Shaping a minibinder for a Pseudoalteromonas orphan protein

The binder covers a helical face of the target and a neighboring loop, a surface mixing aromatic, aliphatic and charged side chains. The target is an orphan protein from Pseudoalteromonas, possibly a single domain of it.

Target: MNQAVLFNDDVSFDAQLQQLTFSAMANGQLIQCVIELTNFKLANKNEALVYFQLYKFDYEELAEQLIEDEEYDDNGLIVITQEF

Starting binder: SPEEIIEKILELFRKAFEEVGKEDADLDEVEALIQEIMNLLAELLEAGEMDEEVDELFRMLKELIKQYREKKAEQQ

The 76-residue binder uses its second and third helices to meet the target's loop at N39 to L42, its helical stretch from N46 to D58, and its terminal F84. All structures and outcomes here are computed, and none is measured. Each variant mutates the baseline, the best binder so far.

1. Does A42Y/K62Y leave the target more firmly bound than the starting binder does? Prediction: no, far less firmly. Binder A42, in helix 2, originally rests against target N46, and binder K62, in helix 3, against target Y55. With two bulky tyrosines, no reliable complex emerges, and either could be responsible.

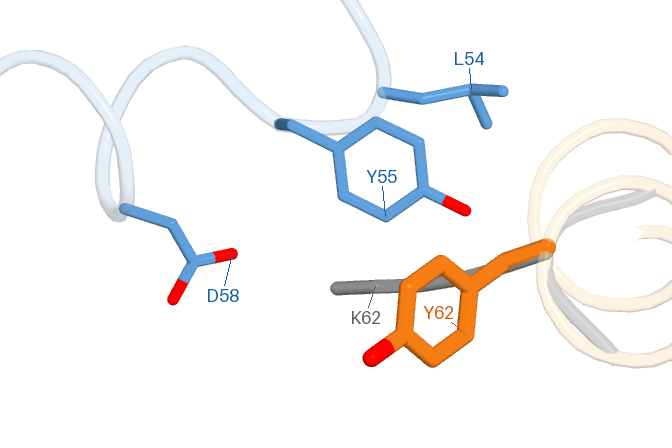
K62Y overlaid on the earlier pose near target L54, Y55 and D58, with the old side chain gray, the new orange and target residues blue. Only one of the repeated predictions is pictured each time, with dashes for its possible hydrogen bonds; some don't hold up in repeat predictions, and the text doesn't count them.

2. Is K62L deleterious to binding? Prediction: yes, severely. Replacing the lysine beside target Y55 is enough to leave the binder without a dependable placement. Leucine is hydrophobic but shorter and uncharged, which suggests that this site needs lysine's reach or charge.

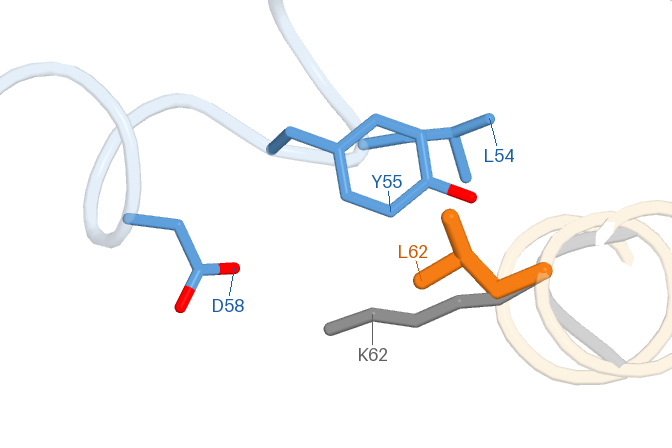
K62L overlaid on the earlier pose near target L54, Y55 and D58.

3. Would I34A disrupt binding? Prediction: yes, binding weakens. Both isoleucine and alanine at this helix 2 position touch target F40, but a lone methyl group probably covers the aromatic ring less well.

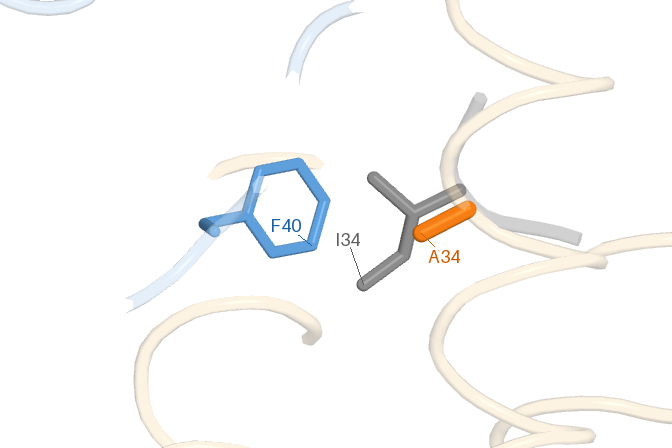
I34A beside target F40.

4. Does L45M make a better binder? Prediction: yes, it does. Leucine in helix 2 only grazes target V50, whereas methionine settles against target Q53. A longer, flexible side chain plausibly reaches the target helix more easily. L45M joins the baseline.

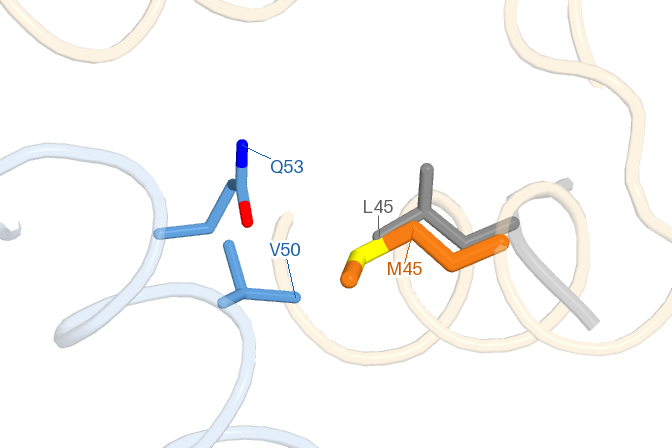
L45M with target V50 and Q53.

5. Does K72R tighten the hold on the target? Prediction: no, it stays about as firm. Lysine in helix 3 just brushes target N39, and arginine keeps the charge but finds no lasting partner. Binder R69 gains contact with target F40 to no evident benefit, and K72 stays.

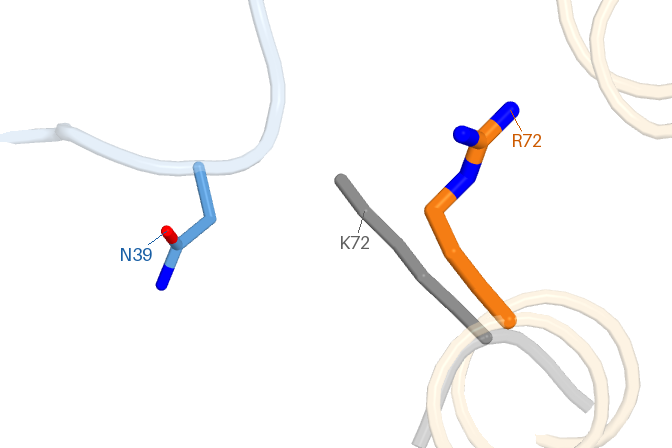
K72R near target N39.

6. Is F58Y/K62W harmful to binding? Prediction: yes, greatly. In the baseline, binder F58 in helix 3 lies against target Q53 and L54, while binder K62 touches target Y55 and forms a salt bridge with target D58. The variant has no trustworthy bound arrangement. Tryptophan cannot make that bridge, though the tyrosine may also contribute.

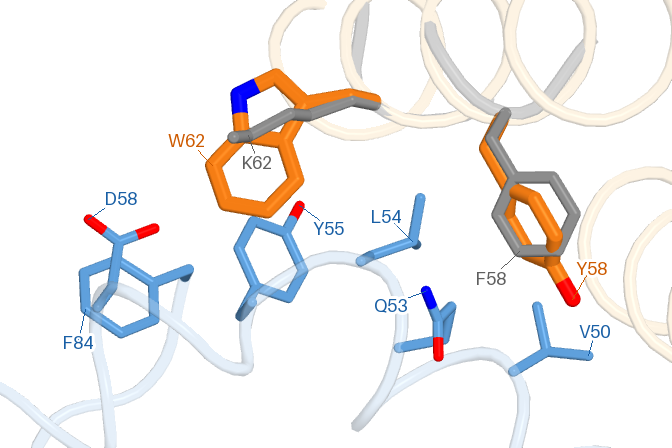
F58Y/K62W overlaid on the earlier pose near target V50, Q53, L54, Y55, D58 and F84.

7. Would I34M/F58Y disturb binding? Prediction: yes, badly. Methionine loses isoleucine's steady contact with target F40. Tyrosine keeps phenylalanine's contacts with target Q53 and L54 and adds V50, while binder E31 gains a hydrogen bond to the target's K41 backbone. Poorer coverage of F40 or an awkwardly placed hydroxyl could explain the decline, but the pair does not separate them.

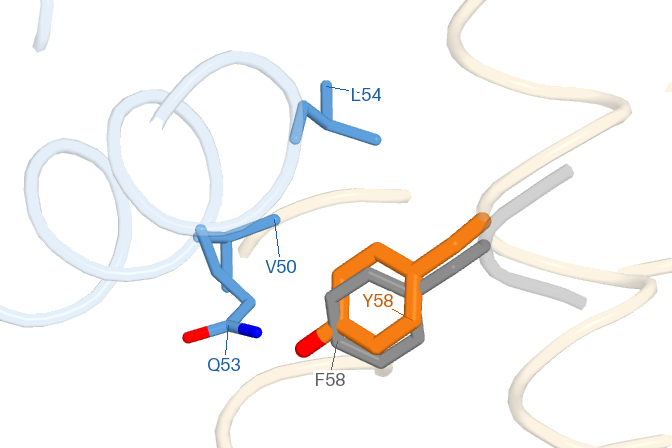
F58Y with target V50, Q53 and L54.

8. Does I65M improve the binder? Prediction: yes, by a large margin. Isoleucine in helix 3 only skims target L54, Y55 and F84. Methionine nestles against target F40 and Y51, and binder E31 also meets F40. An unbranched chain bearing polarizable sulfur suits aromatic neighbors, which probably explains the gain. I65M enters the baseline.

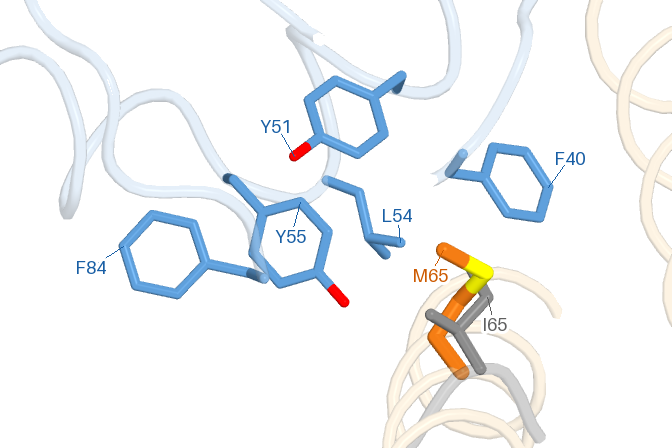
I65M among target F40, Y51, L54, Y55 and F84.

9. Is the target held more firmly with L61I? Prediction: no, less firmly. This helix 3 position touches target L54 before and after, while binder N39 loses its hydrogen bond to target N44. Branching nearer the backbone may subtly alter the fit, though the contacts give no clear cause.

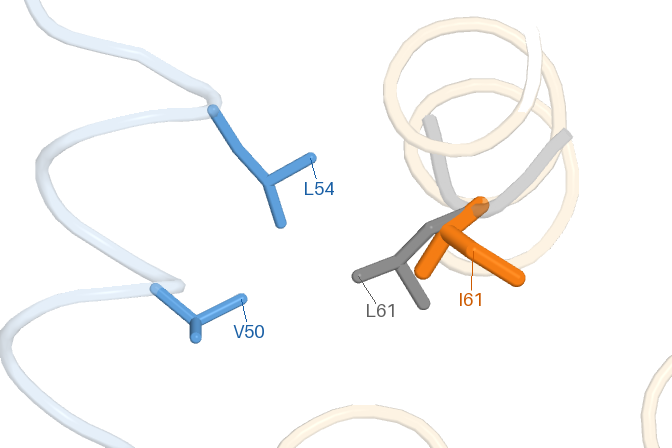
L61I with target V50 and L54.

10. Is L61S detrimental to binding? Prediction: yes, it is. Serine still touches target L54, but the same hydrogen bond to target N44 disappears, and binder F58 loses target V50. Since a small polar residue and leucine's own isomer both fall short, leucine's particular shape appears to matter.

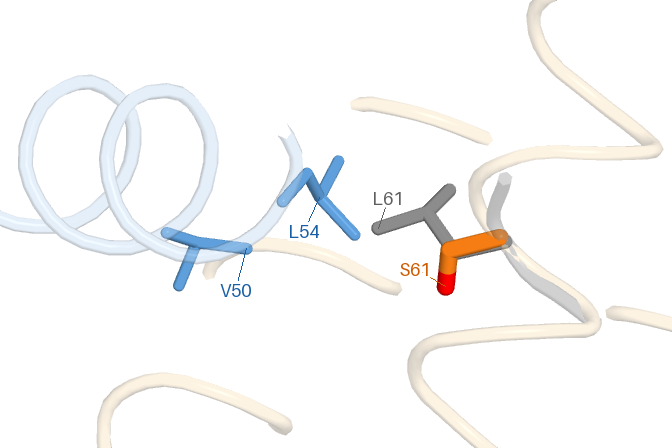
L61S with target V50 and L54.

11. Would K62F disrupt binding? Prediction: yes, heavily. Lysine here touches target L54 and Y55 and pairs with target D58, whereas phenylalanine retains only L54. Every replacement tried at this position removes the positive charge, so losing the salt bridge is a plausible common cause.

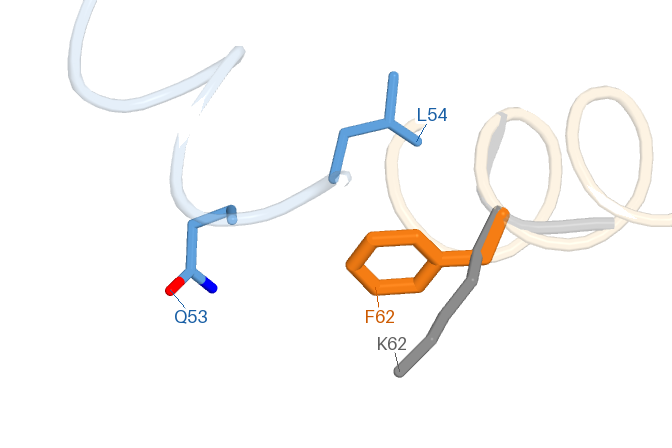
K62F near target Q53 and L54, with the old binder overlaid on the new pose.

12. Does R69F make this binder better? Prediction: no, it is much the same. Arginine in helix 3 has only glancing contact with target E83 and F84 in this baseline, while phenylalanine leans against target N39 and F40. The new contacts bring no apparent reward, and R69 remains.

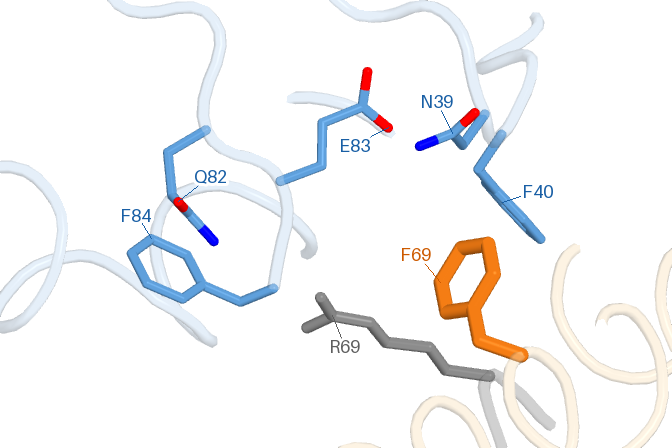
R69F with target N39, F40, Q82, E83 and F84.

13. Does M38R give a firmer grip on the target? Prediction: no, a far weaker one. Methionine in helix 2 sits among target F40, E47, V50 and Y51, and with arginine no convincing complex forms. Despite the nearby glutamate, burying a charge in this mostly hydrophobic patch is probably too costly.

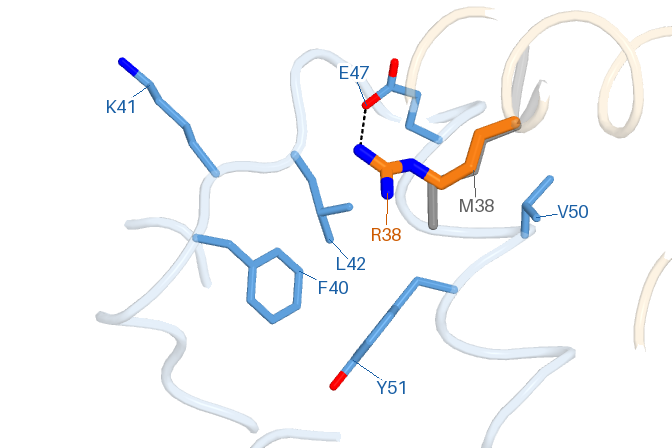
M38R with target F40, K41, L42, E47, V50 and Y51.

14. Is Q35H/N39Q deleterious to binding? Prediction: no, it is advantageous. In helix 2, histidine keeps glutamine's contacts with target F40 and E47 but trades a hydrogen bond to the target's K41 backbone for one to E47. Binder Q39 keeps asparagine's bond to E47 and drops the one to target N44. Elsewhere, binder M45 gains target V50, while binder E31 and M65 lose target F40 and Y51, respectively. Focusing donors on the glutamate may help, though neither mutation can be credited alone. Both pass into the baseline.

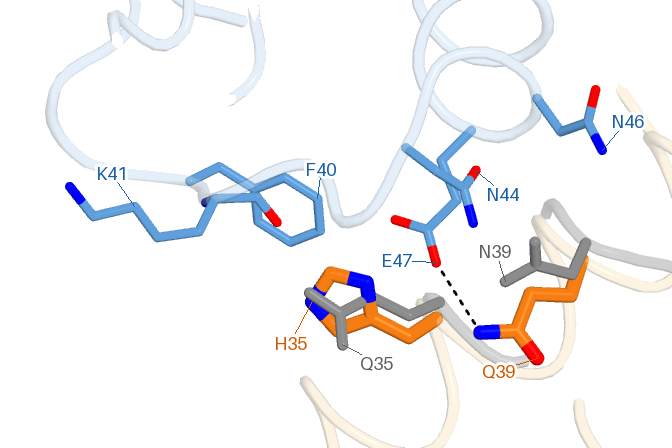
Q35H/N39Q with target F40, K41, N44, N46 and E47.

15. Would K72R disturb binding in this baseline? Prediction: no, binding looks essentially unchanged. Again, lysine's faint contact with target N39 gives way to an arginine with no regular partner, and binder M38 slips away from target L42. The position seems peripheral, and K72 is retained.

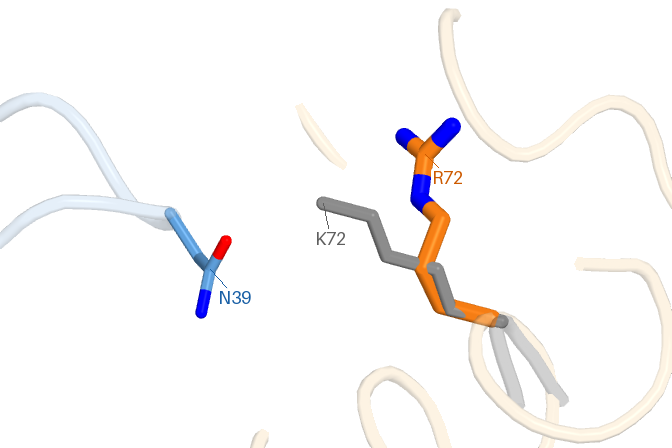
K72R beside target N39.

16. Does M45K make a better binder? Prediction: no, a comparable one. Methionine now rests on target L49 and V50, whereas lysine lies along target Q53 and hydrogen-bonds to it. Binder M65 regains target Y51 as binder L41 loses target V50. These exchanges may roughly cancel, and M45 stays.

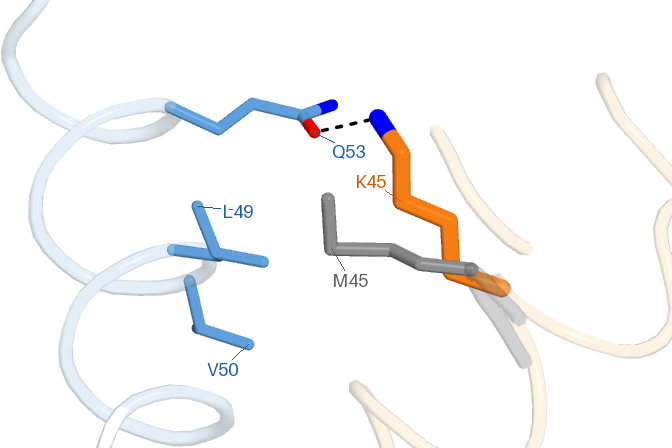
M45K with target L49, V50 and Q53.

The best design overall is variant 14, carrying Q35H/N39Q/L45M/I65M. It is predicted to bind far better than the starting binder, with a confidently modelled interface.

Final binder: SPEEIIEKILELFRKAFEEVGKEDADLDEVEALIHEIMQLLAELMEAGEMDEEVDELFRMLKELMKQYREKKAEQQ

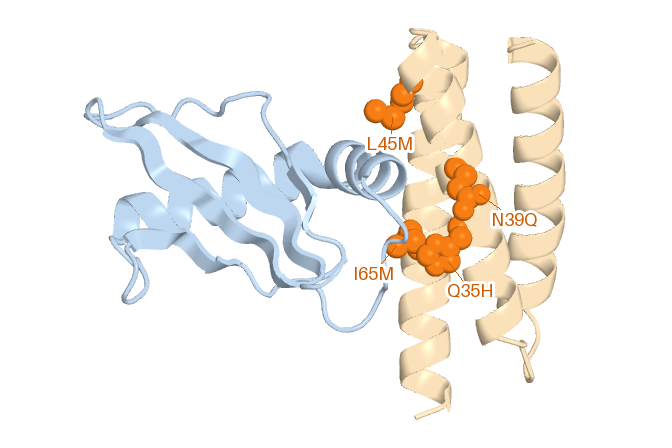
The final complex, with the target pale blue, the binder pale orange and side chains that differ from the start as orange spheres.

For this target, the predictions favor well-fitted hydrophobic side chains bordered by specific polar partners. Binder I34, M38 and M65 cover target F40, with M38 also reaching V50 and Y51, and methionine at 65 brings the largest modelled gain. Binder F58 and L61 lie against target L54. Around them, the predictions favor lysine at binder position 62 for target D58, the donor pair H35 and Q39 for target E47, and a long, flexible side chain at binder position 45, either methionine or lysine. Binder positions 69 and 72 tolerate the substitutions tried.

The predictions argue against shrinking binder I34, reshaping L61, putting arginine at 38, or replacing K62 with leucine or an aromatic residue. A42Y, I34M and F58Y appear only in pairs predicted to bind poorly, so their individual effects remain unknown.